# Minibinder mutants against a Thermoprotei lipoate–protein ligase

The target is lipoate–protein ligase from Thermoprotei, possibly a single domain of it.

Target sequence: MKVVVGEVKAQKGVIRTKIACMNKEWRIEFTGDFMVYPEEIVFQLEEELGGSPMTLDYYILKIQTILSKAELFGCTVDDFVSSFQKAFSEASRVCLEY

Starting binder, the first parent: NLKQQLQQLQAQMSKEQHEKIFQQMKEIMKELFDSPLSFKEVQKLAFKKFKEIFEANGLPAPSDELLNFMFYGRSEEDQ

Predicted complex (target, then binder):
Amino acid sequence: MKVVVGEVKAQKGVIRTKIACMNKEWRIEFTGDFMVYPEEIVFQLEEELGGSPMTLDYYILKIQTILSKAELFGCTVDDFVSSFQKAFSEASRVCLEY
Amino acid sequence: NLKQQLQQLQAQMSKEQHEKIFQQMKEIMKELFDSPLSFKEVQKLAFKKFKEIFEANGLPAPSDELLNFMFYGRSEEDQ
Repeated sequence: MKVVVGEVKAQKGVIRTKIACMNKEWRIEFTGDFMVYPEEIVFQLEEELGGSPMTLDYYILKIQTILSKAELFGCTVDDFVSSFQKAFSEASRVCLEY
Repeated sequence: NLKQQLQQLQAQMSKEQHEKIFQQMKEIMKELFDSPLSFKEVQKLAFKKFKEIFEANGLPAPSDELLNFMFYGRSEEDQ
């Protein structure tokens, strides 16, 4: 299993996207110095982004669509997209065989 | 479990109370995130103020565990 991280600076600190890859399956986790209401929207996002790797455009649309249903504090949807893009770039390089 | 606890708390609120409390919580979060406080100080103070809002409306104050269930907030420093 390999793990890559992309992060950006948000209002109170960093927001991070972690991508773990194994057996050509990706798992995505968001962490950082922000809050989201309701909590299940982030878990839904993480679940829907996981699985076989997709195109960057696919992921960006999912992030924008799902987070439009939530209230964000200390970050923006663009912060999620930007942190994901950085992790995606690393995952595309590191997770080719995984 | 926490999902049942949330449902029980929500069942004690009228639709009008729920909306009022939710708007009050949003206003507090916005204010605290715009302050010079650190993220951990914001989270701690927000939960304290949320409990006070529930009590002021004659409702039981949610526990920290229930508030963490309602609001996503995972800092690497907390792990």

Every structure and binding outcome here is a computed prediction, and none has been measured.

1. Q: What follows from glutamate in place of Phe33 and asparagine in place of Phe69? The binder's Phe33, in helix 2, nestles against target Lys12, Phe34, Met35, Phe73 and Gly74; Phe69, in helix 4, grazes target Glu39. A: The mutant is predicted to bind far more weakly, so the parent stays. Glu33 hydrogen-bonds to the target's Gly74 backbone but loses Phe34 and Met35, while Asn69 still grazes Glu39. A charge probably suits this largely nonpolar patch poorly, though either replacement could contribute.

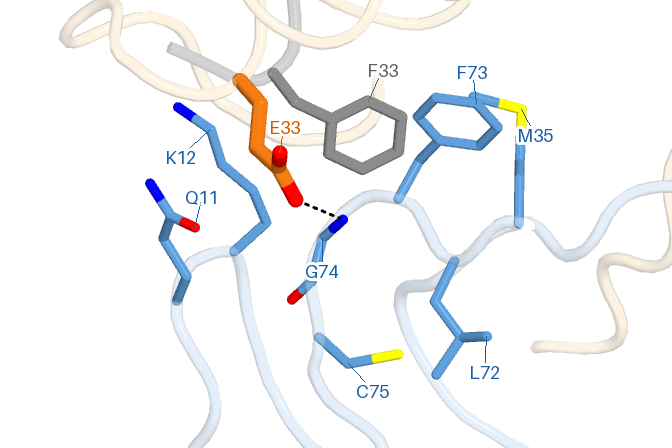
Glutamate in place of Phe33 near target Lys12, Met35 and Phe73, with the old side chain gray, the new one orange and target residues blue. Throughout, dashed lines are the polar contacts of just the one model drawn; a bond that most other predictions lack is treated as absent in the text.

2. Q: What about tyrosine in place of the binder's Phe69, which only brushes target Glu39? A: Predicted binding is essentially unchanged, and the parent is kept. Tyr69 makes the same faint contact, so its hydroxyl seems to add little.

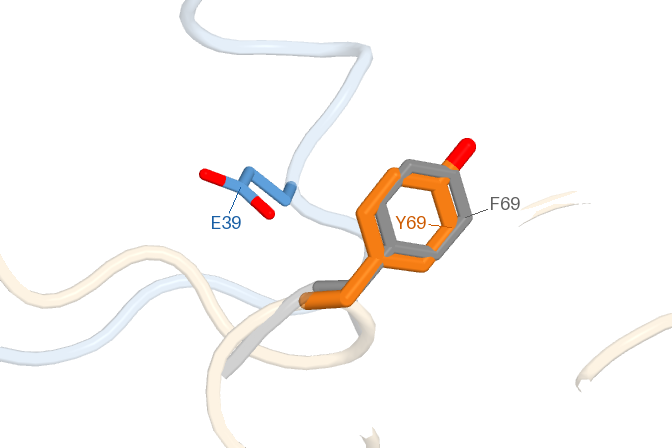
Tyrosine in place of Phe69, beside target Glu39.

3. Q: The binder's loop residue Arg74 shares a backbone hydrogen bond with target Gly32. How does asparagine in its place fare? A: It ranks about level with the parent and is not adopted. Asn74 keeps that bond, which needs no particular side chain, and adds a hydrogen bond to target Glu29 and contact with Thr31, without evident benefit.

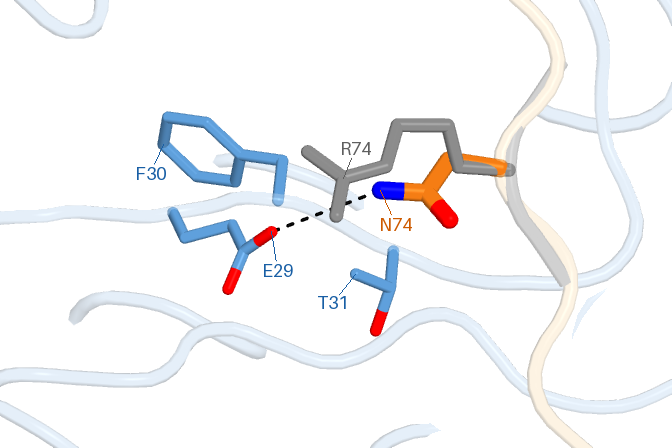
Asparagine in place of Arg74, with target Glu29, Phe30 and Thr31.

4. Q: What does histidine do in place of Phe71, a helix 4 binder residue resting on target Met35 and Tyr37? A: Predicted binding holds steady, and the parent remains. His71 keeps both contacts and gains a backbone hydrogen bond with target Val36, suggesting that a more polar ring can serve here.

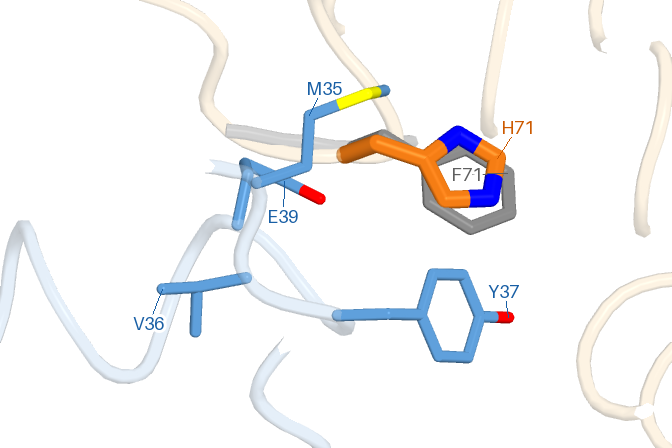
Histidine in place of Phe71, with target Met35, Val36 and Tyr37.

5. Q: And histidine in place of the binder's Phe33, whose ring lies among target Lys12, Phe34, Met35 and Phe73? A: This is predicted to diminish binding and is dropped. His33 retains target Lys12, Phe73 and Gly74, but loses Phe34, Met35 and a backbone hydrogen bond to Gln11. The smaller, more polar ring likely fills the site less well.

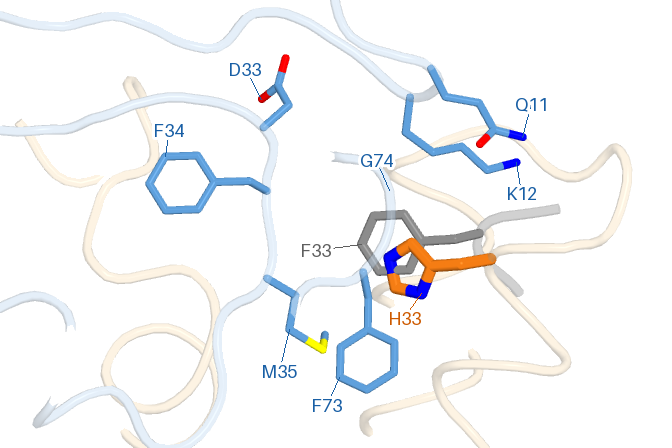
Histidine in place of Phe33, with target Lys12, Phe34, Met35 and Phe73.

6. Q: How does serine fare in place of the binder's Phe33, at that same patch around target Met35 and Phe73? A: The mutant ranks worse than the parent. Ser33 keeps only the backbone hydrogen bond to target Gln11, and is probably too small to cover the nonpolar surface.

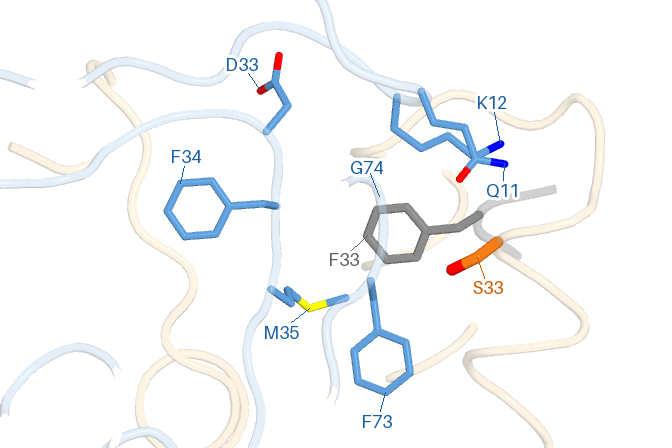
Serine in place of Phe33, with target Gln11, Met35 and Phe73.

7. Q: What happens with asparagine in place of both Phe39 and Glu76? The binder's Phe39, in helix 3, lies against target Asp33, Phe34 and Met35. Its loop residue Glu76 touches target Arg16, forms a salt bridge with Lys18 and hydrogen-bonds to Thr31. A: The pair is predicted to weaken binding greatly and is discarded. No reliable placement of the binder emerges, so new contacts cannot be read, and this mutant alone cannot apportion the loss.

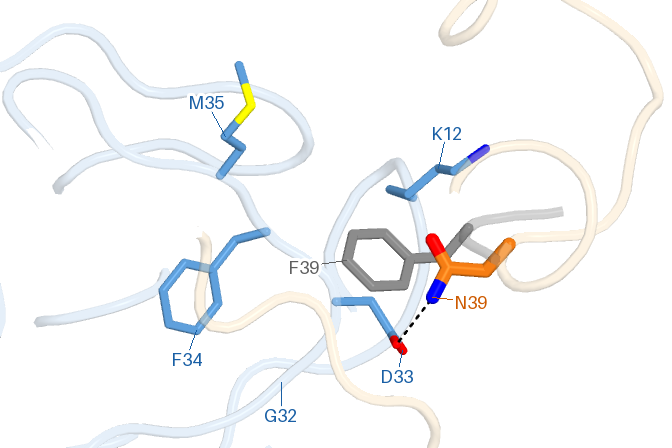
Asparagine in place of Phe39, with target Asp33, Phe34 and Met35.

8. Q: What of tyrosine in place of the binder's Phe33, on the target's Met35 and Phe73 patch, with arginine in place of Glu76, the partner of target Lys18? A: Weaker binding is predicted, so neither is kept. Tyr33 loses target Phe34 and Met35. Arg76 trades the Lys18 salt bridge for one with target Glu7, but sits near the positive Arg16. Poorer packing, charge repulsion or both may be responsible.

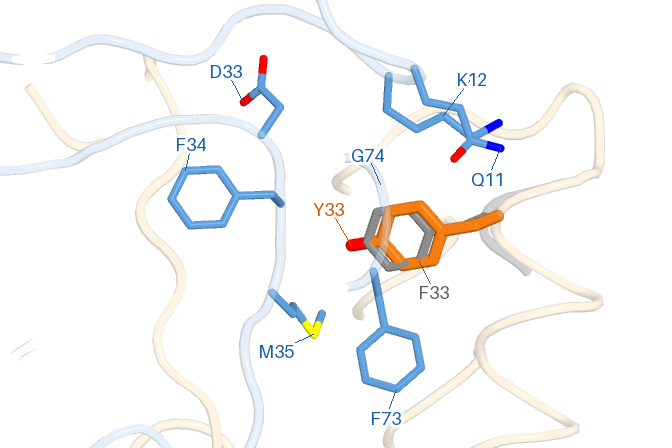
Tyrosine in place of Phe33, with target Lys12, Phe34, Met35 and Phe73.

9. Q: What does asparagine in place of the binder's Phe39 do alone, where the ring meets target Asp33, Phe34 and Met35? A: It ranks far worse than the parent, again without a trustworthy pose. This replacement is therefore enough to account for mutant 7, and it suggests that the ring anchors the interface.

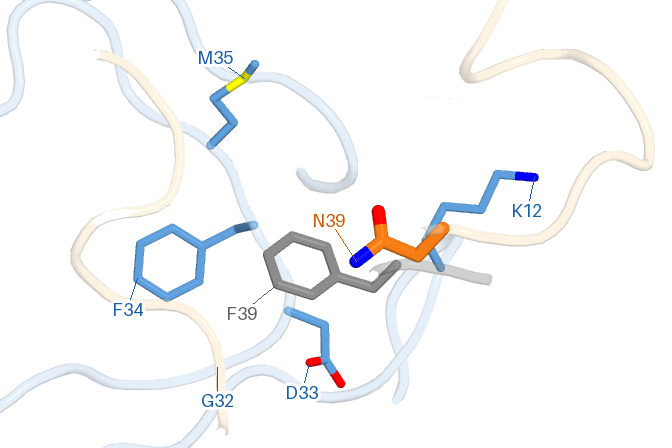
Asparagine in place of Phe39, near target Lys12, Asp33, Phe34 and Met35.

10. Q: How about glutamine in place of the binder's Phe39, against the same target stretch from Asp33 to Met35? A: The mutant is predicted to bind more weakly and is set aside. Gln39 touches only target Asp33. Its extra length may explain why it costs less than asparagine, but an amide seems a poor substitute for a nonpolar ring.

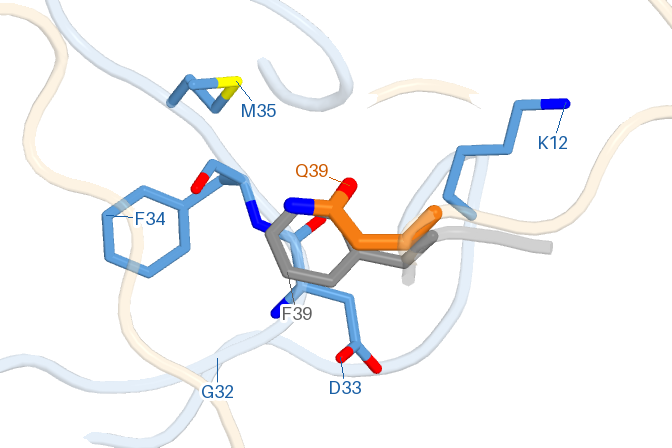
Glutamine in place of Phe39, with target Asp33, Phe34 and Met35.

11. Q: What results from aspartate in place of Phe39 and asparagine in place of Met70? The binder's Phe39 covers target Asp33 to Met35, and Met70, in helix 4, shares a backbone hydrogen bond with target Glu39. A: Together they are predicted to diminish binding sharply, and the parent stands. The pose is too uncertain to interpret. Losing the ring and putting an acid near target Asp33 could both hurt, while Asn70's share is unknown.

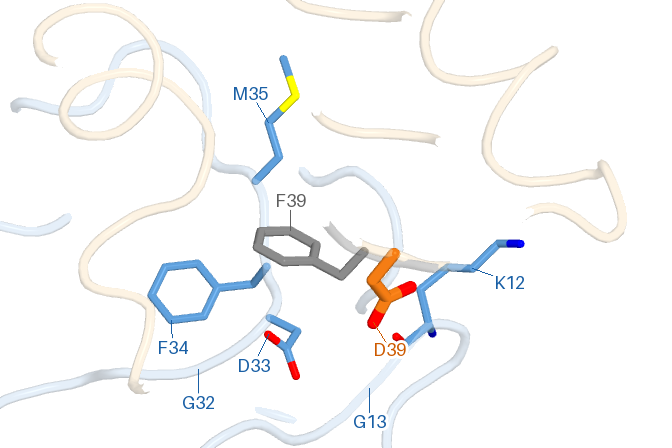
Aspartate in place of Phe39, with target Lys12, Asp33 and Met35.

12. Q: Next, what of threonine in place of the binder's Phe33, beside target Met35 and Phe73, with asparagine in place of Phe69, which skims target Glu39? A: The mutant ranks worse and is not kept. Thr33 holds target Gln11 and Lys12 but leaves the nonpolar patch, and Asn69 still skims Glu39. Mutant 1 shares Asn69 and falls further, so glutamate appears costlier than threonine at position 33.

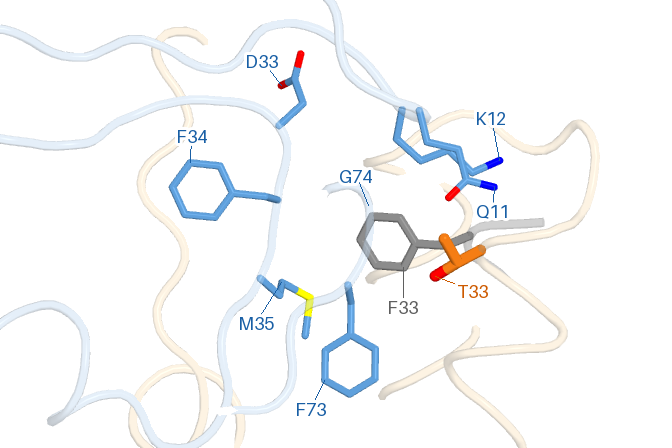
Threonine in place of Phe33, with target Gln11, Lys12, Met35 and Phe73.

13. Q: How do asparagine in place of Tyr72 and glutamate in place of Arg74 fare? The binder's loop residue Tyr72 sits among target Phe34, Val36, Glu39, Val42 and Phe43, hydrogen-bonding to the Phe30 and Val36 backbones; Arg74 bonds to target Gly32. A: They are predicted to weaken binding and are dropped. Both new residues make only glancing contacts, and those hydrogen bonds disappear. Emptying the tyrosine's pocket is a plausible cause, as is bringing an acid near target Glu29 and Glu46.

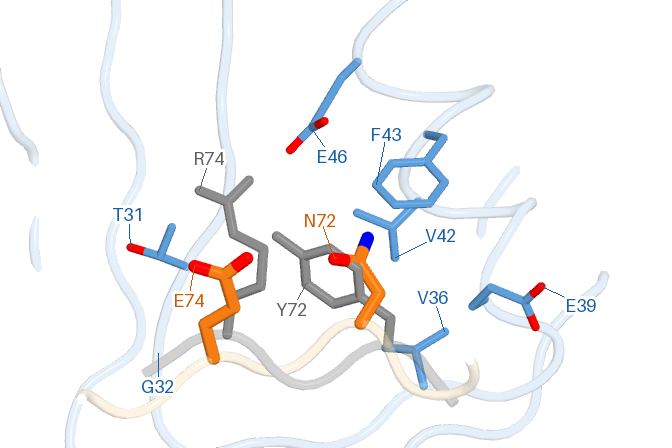
Asparagine in place of Tyr72 and glutamate in place of Arg74, with target Gly32, Val42, Phe43 and Glu46.

14. Q: What about glutamine in place of both the binder's Tyr72, in the pocket by target Phe34 and Val42, and Glu76, paired with target Lys18? A: Predicted binding is weaker than the parent's. Gln72 reaches only target Glu39 and Phe43, and Gln76 just brushes Asp33. The binder's Arg74 moves toward the pocket, apparently without making up for the lost ring and salt bridge.

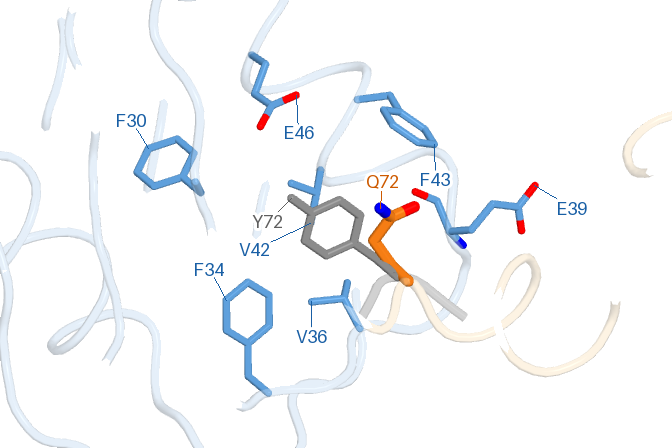
Glutamine in place of Tyr72, with target Phe30, Phe34, Glu39 and Phe43.

15. Q: What does lysine do in place of Gln10, a helix 1 binder residue with no consistent target contact? A: It is predicted to boost binding greatly, and this mutant becomes the parent. Lys10 only grazes target Glu40. Elsewhere, the binder's His18 hydrogen-bonds to target Tyr37 and Phe69 settles against Glu39, while some other contacts fade. Attraction to the acidic Glu39 and Glu40 may help, but the contacts do not explain so large a gain.

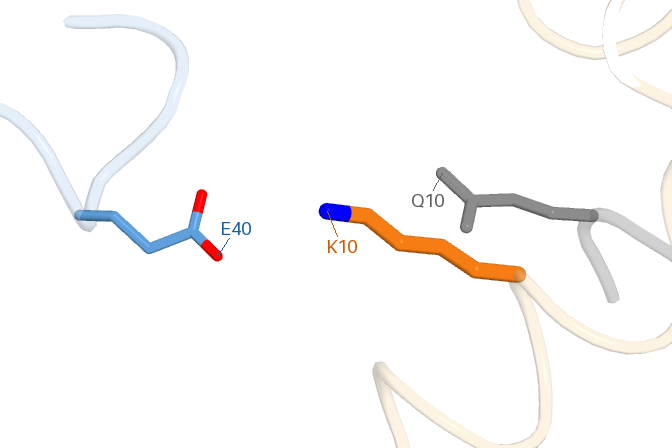
Lysine in place of Gln10, near target Glu40.

16. Q: What follows from isoleucine in place of Phe22 and lysine in place of Arg74? In this parent, binder Phe22, in helix 2, touches target Tyr37 and Glu71. Arg74 forms salt bridges with target Glu29 and Glu46, and also contacts Thr31 and Gly32. A: The mutant is predicted to bind more tightly and is the new parent. Ile22 keeps target Tyr37, which the binder's Lys26 now touches too. Lys74 gives up Glu46, holds its other partners and gains target Phe43. The slimmer side chains may fit better, but neither can be credited separately.

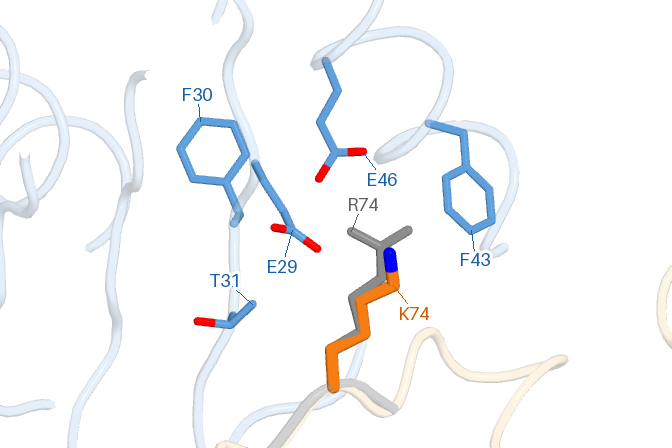
Lysine in place of Arg74, with target Glu29, Thr31, Phe43 and Glu46.

17. Q: How do tyrosine in place of Phe69 and phenylalanine in place of Tyr72 fare? Binder Phe69 now rests on target Glu39 and Phe43, while Tyr72 fills its pocket and hydrogen-bonds to target Glu46 and the Phe30 backbone. A: The mutant ranks worse, leaving the parent in place. Both rings keep their packing, but Phe72 lacks those hydrogen bonds. The missing hydroxyl is the likelier cause, since Tyr69 is neutral in an earlier parent.

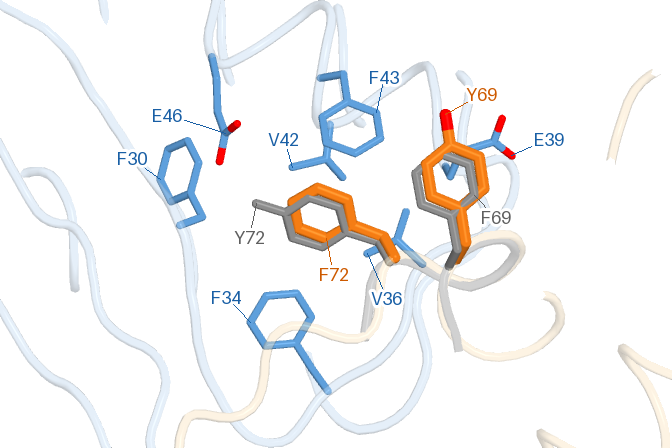
Phenylalanine in place of Tyr72 and tyrosine in place of Phe69, with target Phe30, Glu39, Phe43 and Glu46.

18. Q: And phenylalanine alone in place of the binder's Tyr72, whose hydroxyl reaches target Phe30 and Glu46? A: This is predicted to weaken binding severely and is not kept. Phe72 leaves the pocket and touches only target Met35. The hydroxyl probably secures the ring through polar partners, though it is unclear why the loss is milder alongside Tyr69.

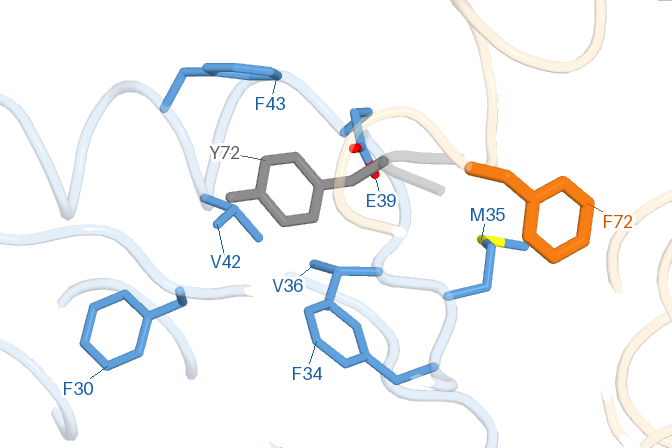
Phenylalanine in place of Tyr72, with target Phe30, Phe34, Met35 and Phe43.

The best design is mutant 16, with lysine in place of Gln10, isoleucine in place of Phe22 and lysine in place of Arg74. It ranks far better than the start and has a confidently predicted interface.

Final sequence: NLKQQLQQLKAQMSKEQHEKIIQQMKEIMKELFDSPLSFKEVQKLAFKKFKEIFEANGLPAPSDELLNFMFYGKSEEDQ

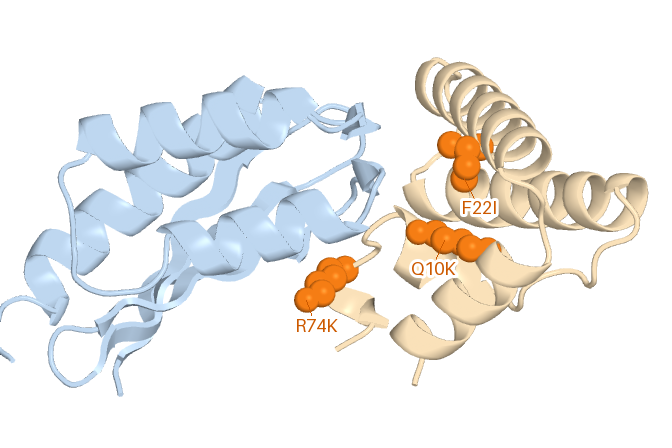
The final complex, with the target pale blue, the binder pale orange and side chains differing from the start as orange spheres.

For this target, the predictions favor three aromatic anchors on the binder: phenylalanine at 33 against target Met35 and Phe73, phenylalanine at 39 over Asp33 to Met35, and tyrosine at 72, whose ring meets Phe34, Val42 and Phe43 while its hydroxyl finds polar partners. They also favor lysine at binder position 10, near target Glu40, and the combination of isoleucine at 22 on Tyr37 with lysine at 74 by Glu29. Glutamate at binder position 76 complements target Arg16 and Lys18, though it is never varied alone. Binder positions 69 and 71 accept the alternative rings tried. The predictions argue against small, polar or acidic side chains at 33 and 39, and against removing either the ring or the hydroxyl of Tyr72.